# Mutating an antibody against a cyanobacterial WD40 repeat protein

A tryptophan on a β-strand stood out at this site, with three antibody side chains gathered against it in the starting model. It belonged to the target, a WD40 repeat domain-containing protein from Cyanophyceae.

Target sequence: MPCITPDGKFAVSGSYKTLKLWDLVTGKELTAFIGEAKMLSCAIAPDGVTVVAGDGSGRVHFLRLEGLRG

Starting antibody Fv: VH: EVQLVESGGGLVKPGGSLKLSCAASGFTFSKSWMSWVRQSPEKRLEWVATILYSSDNTYYPDSVKGRFTISRDNAKNTLYLQMSSLRSDDTAIYYCTREDFNGDDSTYWGQGTILTVSS VL: DIVVTQSPKFMSTSAGDRVSITCKARQDTDYDYNWYQQKPGQSPKLLIYRSDDRHTGVPDRFTGSGSGTDFTLTISSVQSEDVADYFCQQQNLIKTTFGAGTKLELK

This is the structural model for those sequences.
């Protein structure tokens, strides 16, 4: 379930209990956001900085990708 | 149904070049991440290259970086692997794979094409 | 890159036995682990993805388990059609690493 920023430079992926932020230019993991349940879905808002993620307990997470603007 | 058909393998001398092709059908190729994985005669599996939706997003392990180039033609639903400066330890079956992150179609493998690098 | 260590390399067992194959990582990265079956002359086929999810059509005797650094494929009652090579795969979004494989034979 990876979601990609509109500029194509970053991706957010879900694994067991984390959302991981990736730099697609280098292919490297930048950081992780630790949740409490399996991450099942994510989307990036049109603003390119807001991530919405759903987990297996039915919770919805809103995260911001601050600091990525260059 | 998802199908991946590799072609272009053969016998090549060390230092030579060869281009592999993978014809894809049964899914939206332009919206899939694609990879090459090889299997040595000793049955060791090794990731070789990945390409995302854009041809600008390509990734390689150090073992092939600088010698192999993955590319795609979305209009022809075809994935490529251009190989150069080939060595005997590049001898393997080369598989085309599709990455689908939805789970039940998550990874498909073609039948493979054989590259032999030998004097 | 993380090296994954798969064991055993070779396993000889009887039909109906319960067997386990392990895949160990050096560090806990919270990445996904997949398991593949490969029969002679065939490409690898997915059995288990995301550590414990069974791929469509895979018999329920195949179970994936584990967390952290230790991951296991268990076959609860080995059948003759399960004679194959088995591989674990650590997968992140971009990179992937495979275990060295386990050859399962009957008898």
């Amino acid at each position: 379930m990876p979601c990609i920023t509109p500029d194509g430079k970053f991706a957010v992926s879900g694994s067991y209990k984390t959302l991981k932020l990736w730099d697609l230019v280098t292919g490297k993991e930048l950081t992780a956001f630790i949740g409490e349940a399996k991450m099942l879905s994510c989307a990036i808002a049109p603003d390119g900085v807001t991530v919405v993620a759903g987990d297996g307990s039915g919770r919805v997470h809103f995260l911001r990708l601050e600091g990525l603007r260059g | 149904e998802v199908q991946l058909v590799e072609s272009g393998g053969g016998l090549v001398k060390p230092g030579g070049s060869l281009k592999l092709s993978c014809a894809a059908s049964g899914f939206t190729f332009s919206k899939s991440w694609m990879s090459w994985v090889r299997q040595s005669p000793e049955k060791r599996l090794e990731w070789v290259a990945t390409i995302l939706y854009s041809s600008d997003n390509t990734y390689y392990p150090d073992s092939v970086k600088g010698r192999f180039t993955i590319s795609r033609d979305n209009a022809k639903n075809t994935l490529y692997l251009q190989m150069s400066s080939l060595r005997s330890d590049d001898t393997a079956i080369y598989y085309c794979t599709r990455e689908d992150f939805n789970g039940d179609d998550s990874t498909y493998w073609g039948q493979g094409t054989i590259l032999t690098v030998s004097s | 890159d993380i090296v994954v260590t798969q064991s055993p390399k070779f396993m000889s067992t009887s039909a109906g036995d319960r067997v386990s194959i392990t895949c160990k990582a050096r560090q806990d990265t919270d990445y996904d682990y997949n398991w593949y079956q490969q029969k002679p002359g065939q490409s690898p086929k997915l059995l288990i993805y995301r550590s414990d999810d069974r791929h469509t059509g895979v018999p329920d005797r195949f179970t994936g388990s584990g967390s952290g650094t230790d991951f296991t494929l268990t076959i609860s009652s080995v059948q003759s059609e399960d004679v194959a090579d088995y591989f674990c795969q650590q997968q992140n979004l971009i990179k992937t690493t495979f275990g060295a494989g386990t050859k399962l034979e009957l008898k």

Nothing was measured in a laboratory: structures and outcomes alike were computed. Residues are numbered sequentially along each chain. Each variant was built on and compared with the reference, the best design up to that point.

## Heavy-chain N102G/S106V

In CDR-H3, heavy-chain N102 grazed target M1, while heavy-chain S106 had no lasting contact. With N102G/S106V installed, the antibody was predicted to be an equivalent binder, and the reference stayed. Neither new residue engaged the target, suggesting that little had been lost or gained.

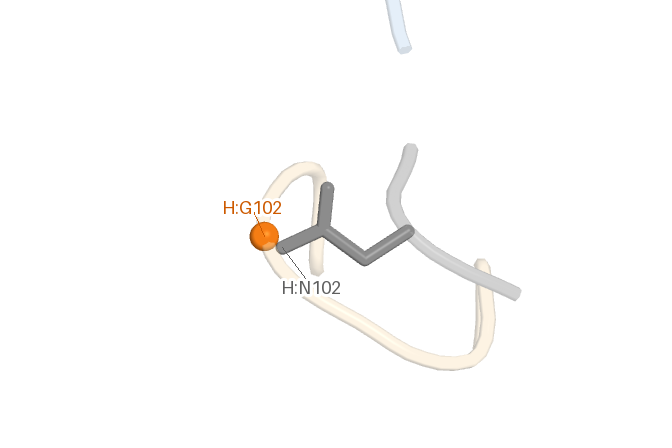
Heavy-chain N102G is shown with the old binder overlaid on the new pose, the old side chain gray and the new orange; target residues, blue in close-ups, are too distant to appear. Only one of the repeated predictions is pictured each time, with dashes for its possible hydrogen bonds; the text follows the consensus of the predictions, so the two can differ.

## Heavy-chain L52S and light-chain D52N

Heavy-chain L52 rested against target L24, and light-chain D52 formed a salt bridge with target K38. Under these mutations, the predicted interface became weaker. No reliable pose emerged, but shrinking a hydrophobic side chain and neutralizing an acid could each have contributed.

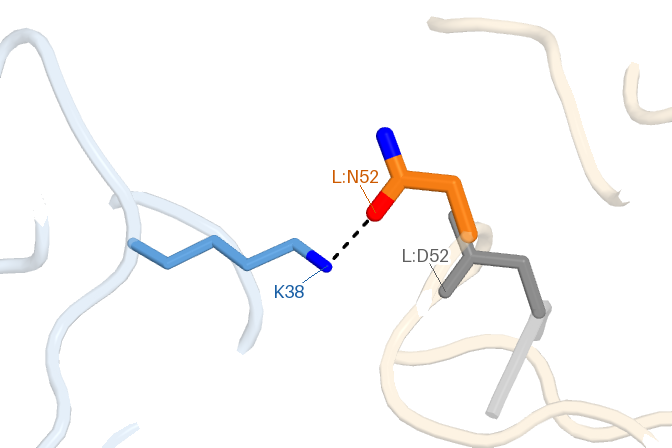
Light-chain D52N is shown beside target K38.

## Light-chain R50Q/L93P

Light-chain R50 hydrogen-bonded to the backbone of target M39, while light-chain L93 nestled among target P2, S13 and W22. Predicted binding by R50Q/L93P trailed that of the reference. The pose was uncertain; glutamine may have lacked arginine's reach, or proline may have distorted CDR-L3.

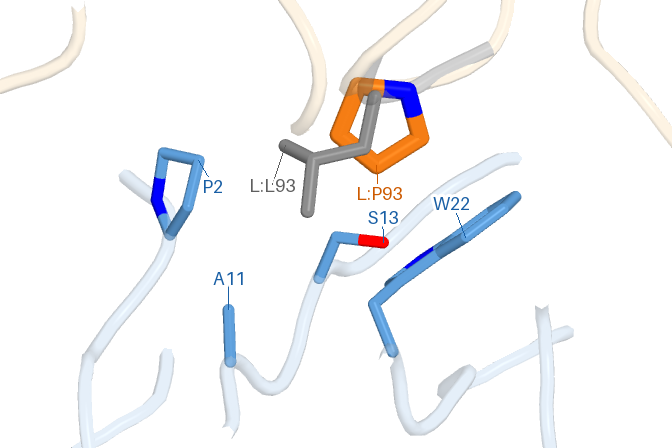
Light-chain L93P is shown with target P2, A11, S13 and W22.

## Heavy-chain Y59I and light-chain D52A

Heavy-chain Y59 hydrogen-bonded to the backbone of target L24 and lay against target G27; light-chain D52 paired with target K38. With isoleucine and alanine installed, the antibody was predicted to be an inferior binder. Its placement was unresolved, though neither new side chain could have supplied the original polar interaction.

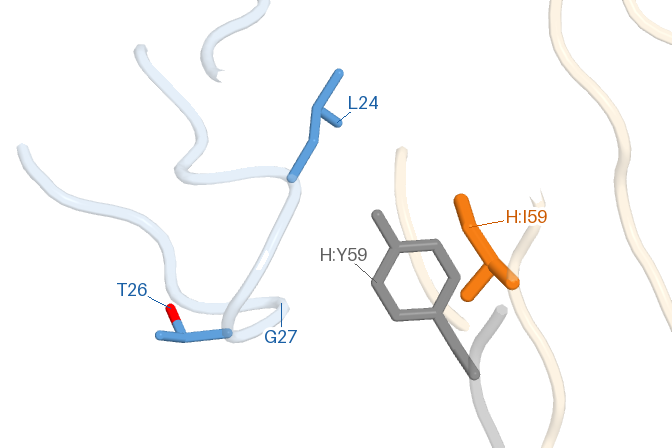
Heavy-chain Y59I is shown with target L24, T26 and G27.

## Light-chain Y31W/N92I

Light-chain Y31 leaned on target K20 and hydrogen-bonded to target E29, while light-chain N92 touched target W22. Under Y31W/N92I, the modelled interface weakened. New contacts could not be assigned, but more hydrophobic side chains may have suited this charged patch poorly.

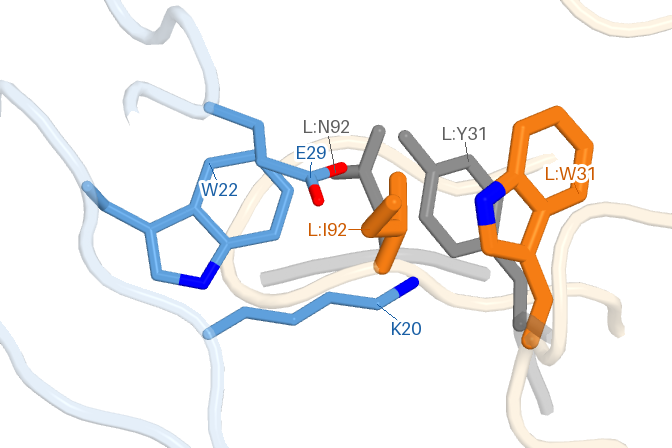
Light-chain Y31W/N92I is shown with target K20, W22 and E29.

## Heavy-chain Y59K/F101Q

Heavy-chain Y59 contacted target L24 and G27. Heavy-chain F101 lay against target P2 and shared a backbone hydrogen bond with target M1. Predicted binding by Y59K/F101Q fell far behind that of the reference. No dependable pose was found; flexible polar side chains probably replaced the two flat rings poorly.

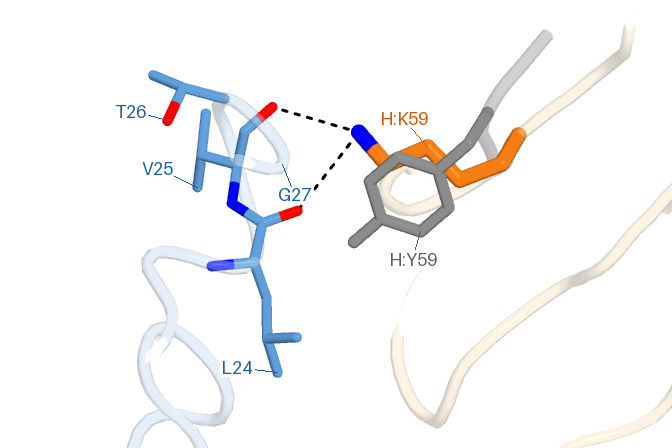
Heavy-chain Y59K is shown with target L24, V25, T26 and G27.

## Light-chain D53R/I94N

Light-chain D53 formed a salt bridge with target K38, and light-chain I94 sat against target W22 and G27. With D53R/I94N installed, the antibody was predicted to be a far inferior binder. The geometry was uncertain, but arginine may have repelled the lysine while asparagine gave up hydrophobic contact with the tryptophan.

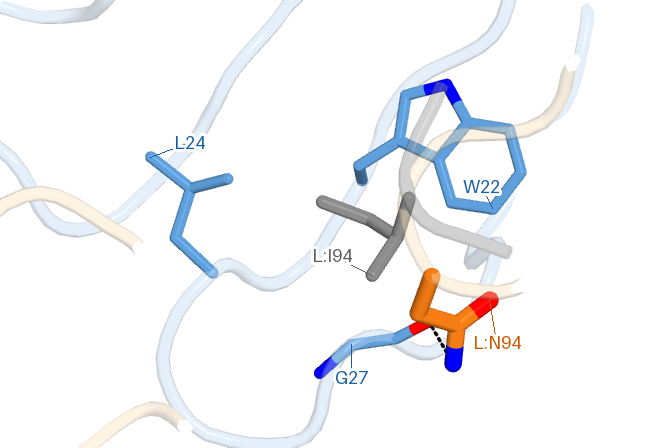
Light-chain I94N is shown with target W22, L24 and G27.

## Heavy-chain N57A and light-chain I94L

Heavy-chain N57 brushed target L24, while light-chain I94 contacted target W22 and G27. Under these mutations, the predicted interface became neither stronger nor weaker, so neither was kept. The alanine made no lasting contact, the leucine retained isoleucine's partners and added target L24, and heavy-chain F101 settled against target M1. Exchanging similar hydrophobic side chains appeared tolerable.

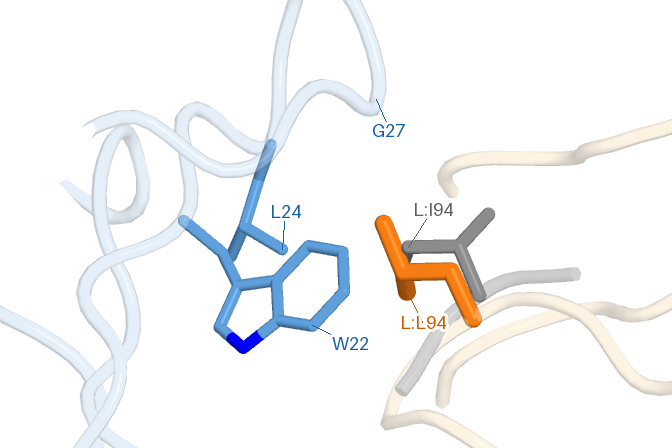
Light-chain I94L is shown with target W22, L24 and G27.

## Heavy-chain E99R and light-chain S51N

Neither heavy-chain E99 nor light-chain S51 touched the target consistently. Predicted binding by this variant surpassed that of the reference, and both mutations were carried forward.

Light-chain N51 now lay against target Y16, which also gained a hydrogen bond from light-chain D52, while light-chain D30 met target K17. The larger asparagine may have helped seat this target loop. Heavy-chain R99 remained out of steady contact, although an indirect contribution was possible.

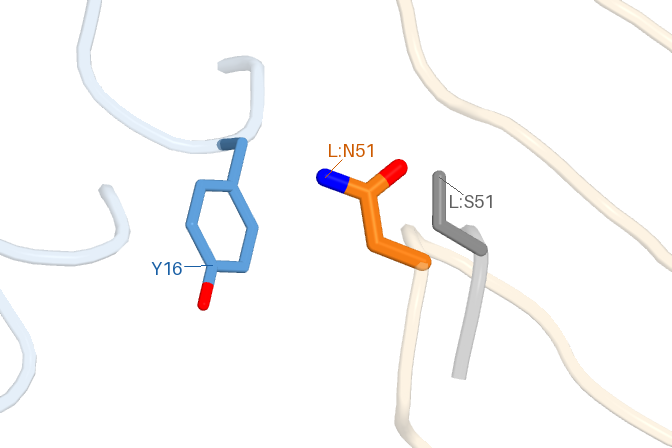
Light-chain S51N is shown beside target Y16.

## Heavy-chain N102I and light-chain D30E

Heavy-chain N102 had no stable partner, whereas light-chain D30 hydrogen-bonded to target S15, K17 and T18 and touched target Y16. With both mutations installed, the antibody was predicted to be a poorer binder.

The isoleucine found no partner. The glutamate kept only a backbone hydrogen bond to target S15 and contact with target T18, and light-chain D52 lost its bond to target Y16. The longer acid apparently fitted poorly in this particular setting.

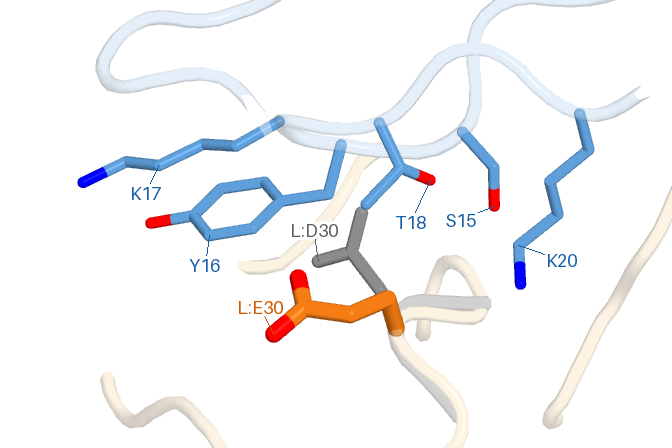
Light-chain D30E is shown with target S15, Y16, K17, T18 and K20.

## Heavy-chain F101Y and light-chain N51G

Heavy-chain F101 covered target M1 and P2, and light-chain N51 touched target Y16. Under these mutations, the computed interface became weaker. The new tyrosine held only target P2, the glycine made no steady contact, and CDR-L2 lost hydrogen bonds to target Y16 and M39. Either the added hydroxyl or a looser loop could have been responsible.

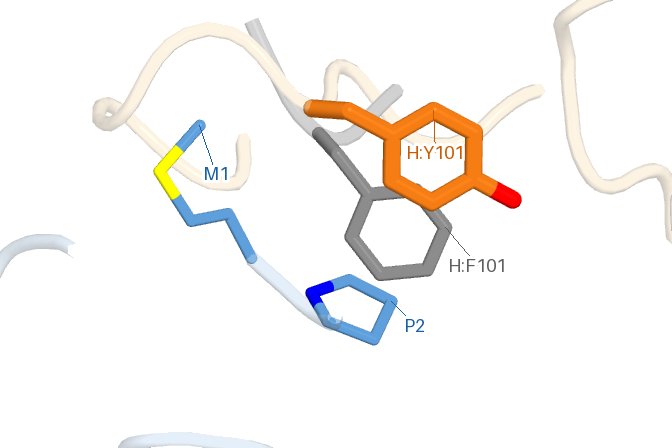
Heavy-chain F101Y is shown with target M1 and P2.

## Light-chain D32S/N51S

Light-chain D32 skimmed target G14, S15 and Y16, while light-chain N51 rested on that same tyrosine. Predicted binding by D32S/N51S trailed that of the reference. Neither serine held the target, hydrogen bonds to target Y16, E29 and M39 vanished, and light-chain R50 approached the like-charged target K38. Smaller side chains may have left neighboring contacts unsupported.

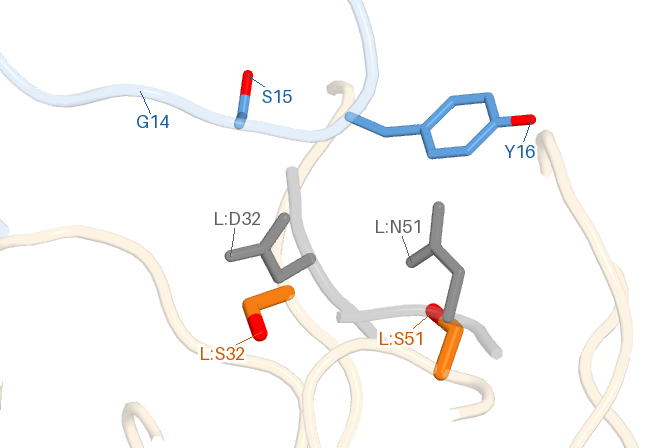
Light-chain D32S/N51S is shown with target G14, S15 and Y16.

## Heavy-chain L52R and light-chain N92D

Heavy-chain L52 contacted target L24, and light-chain N92 contacted target W22. With arginine and aspartate installed, the antibody was predicted to be a superior binder and became the reference.

The arginine reached target I4 and hydrogen-bonded to the backbone of target G8. The aspartate stayed on target W22, though near the negative charge of target E29, and light-chain D30 traded its bonds to target S15 for one to target K20. Arginine's reach plausibly helped, but this pairing could not separate the two effects.

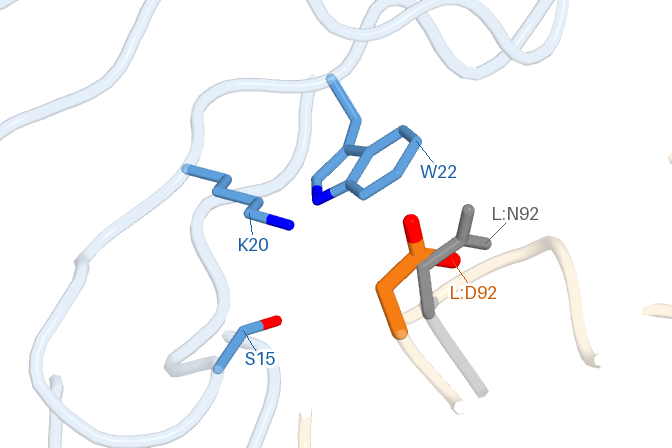
Light-chain N92D is shown with target S15, K20 and W22.

## Heavy-chain N102I and light-chain D92N

Heavy-chain N102 grazed target M1; light-chain D92 lay on target W22 near target E29. Under these mutations, the predicted interface weakened. The isoleucine reached target L40 and S41, and the asparagine retained the tryptophan contact without the charge conflict, so the contacts did not explain the decline.

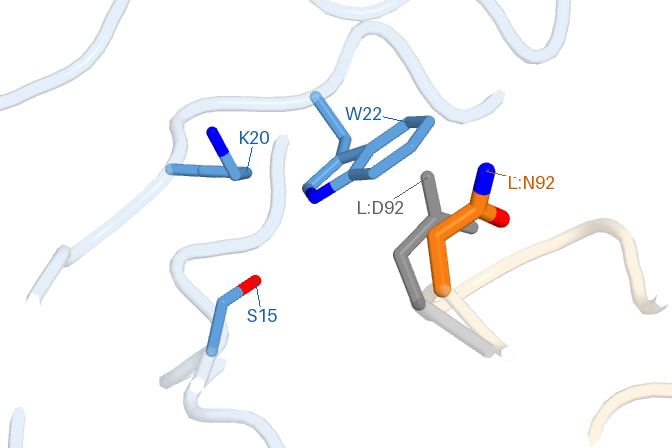
Light-chain D92N is shown with target S15, K20 and W22.

## Heavy-chain Y59Q and light-chain Y31L

Heavy-chain Y59 still held target L24 and G27, while light-chain Y31 now only brushed target S15, Y16 and K20. Predicted binding by this variant lagged far behind that of the reference. Both replacements made only glancing contact, and heavy-chain R52 left target I4 and G8 for the backbone of target L24. The heavy-chain tyrosine may have positioned CDR-H2, although its loss was not tested alone.

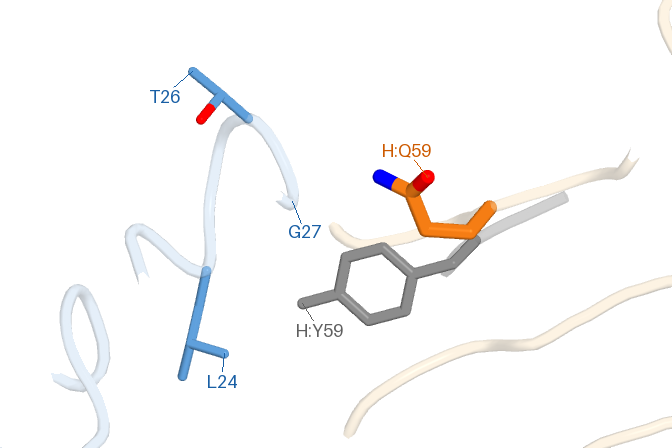
Heavy-chain Y59Q is shown with target L24, T26 and G27.

## Light-chain D30E/K95R

Light-chain D30 touched target Y16 and hydrogen-bonded to target K17, T18 and K20; light-chain K95 had no regular partner. With D30E/K95R installed, the antibody was predicted to be a better binder and became the reference.

The arginine lay against target W22, possibly forming a cation–π interaction. This time the glutamate preserved the network, adding packing against target K17 and a bond to the backbone of target T18. Its different fate suggested a dependence on the surrounding design or the accompanying mutation.

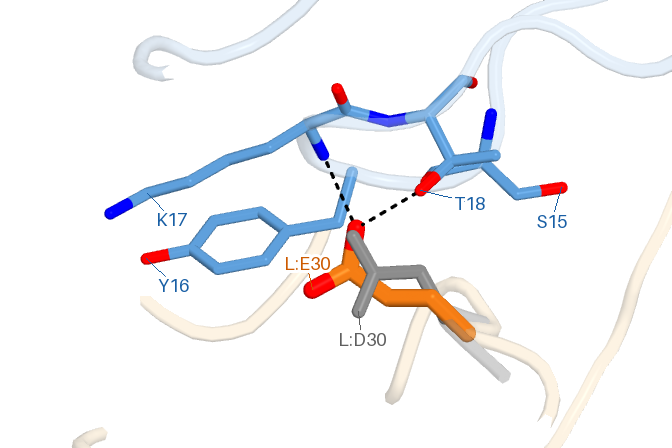
Light-chain D30E is shown with target S15, Y16, K17 and T18.

## Heavy-chain N57S/N102I

Heavy-chain N57 now rested on target L24 and hydrogen-bonded to its backbone, while heavy-chain N102 skimmed target M1. Under N57S/N102I, the modelled interface became weaker. The isoleucine pressed against target M1, but the serine lost the hydrogen bond, and light-chain T29 and D92 lost their polar links to target K20. Those losses probably outweighed the new contact.

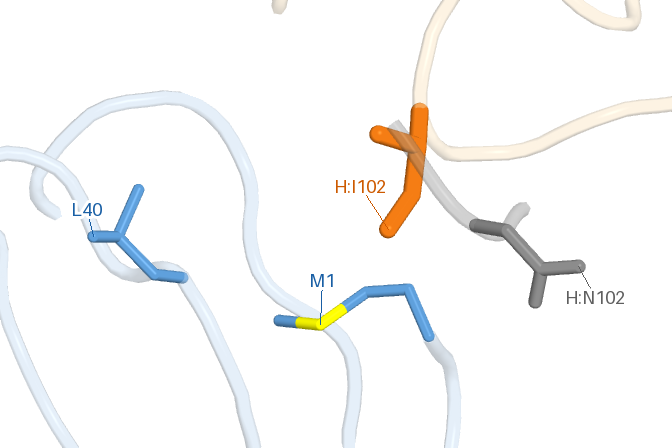
Heavy-chain N102I is shown with target M1 and L40, the old binder overlaid on the new pose.

## The resulting design

The best design carried heavy-chain L52R/E99R and light-chain D30E/S51N/N92D/K95R. It was predicted to bind far better than the starting antibody, with a confidently modelled interface.

Final sequence: VH: EVQLVESGGGLVKPGGSLKLSCAASGFTFSKSWMSWVRQSPEKRLEWVATIRYSSDNTYYPDSVKGRFTISRDNAKNTLYLQMSSLRSDDTAIYYCTRRDFNGDDSTYWGQGTILTVSS VL: DIVVTQSPKFMSTSAGDRVSITCKARQDTEYDYNWYQQKPGQSPKLLIYRNDDRHTGVPDRFTGSGSGTDFTLTISSVQSEDVADYFCQQQDLIRTTFGAGTKLELK

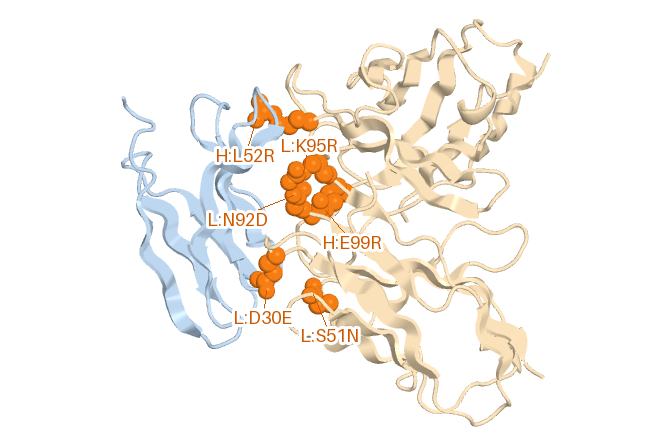
The final complex is shown with the target pale blue, the binder pale orange and side chains that differ from the start as orange spheres.

## What this target wants from a binder

Because mutations came in pairs, preferences at single positions remained inferences. Around target W22, the predictions favored hydrophobic side chains at light-chain 93 and 94, arginine at light-chain 95, and aspartate at light-chain 92, which ultimately formed a salt bridge with target K20. Along target S15 to T18, they favored light-chain acids at 30 and 32 and asparagine at 51. Target K38 was best served by keeping light-chain D52 and D53, with light-chain R50 bonding to nearby target backbone.

On the heavy-chain side, the predictions favored Y59 and N57 against the target L24 loop, F101 against target M1 and P2, and a long hydrogen-bond donor, R52, reaching target G8.

They disfavored variants that replaced those heavy-chain aromatics, removed negative charge beside target K38, shrank light-chain N51, or put proline or asparagine in place of the CDR-L3 hydrophobic pair. Every variant carrying heavy-chain N102I also lost predicted binding, even when the isoleucine made new contacts.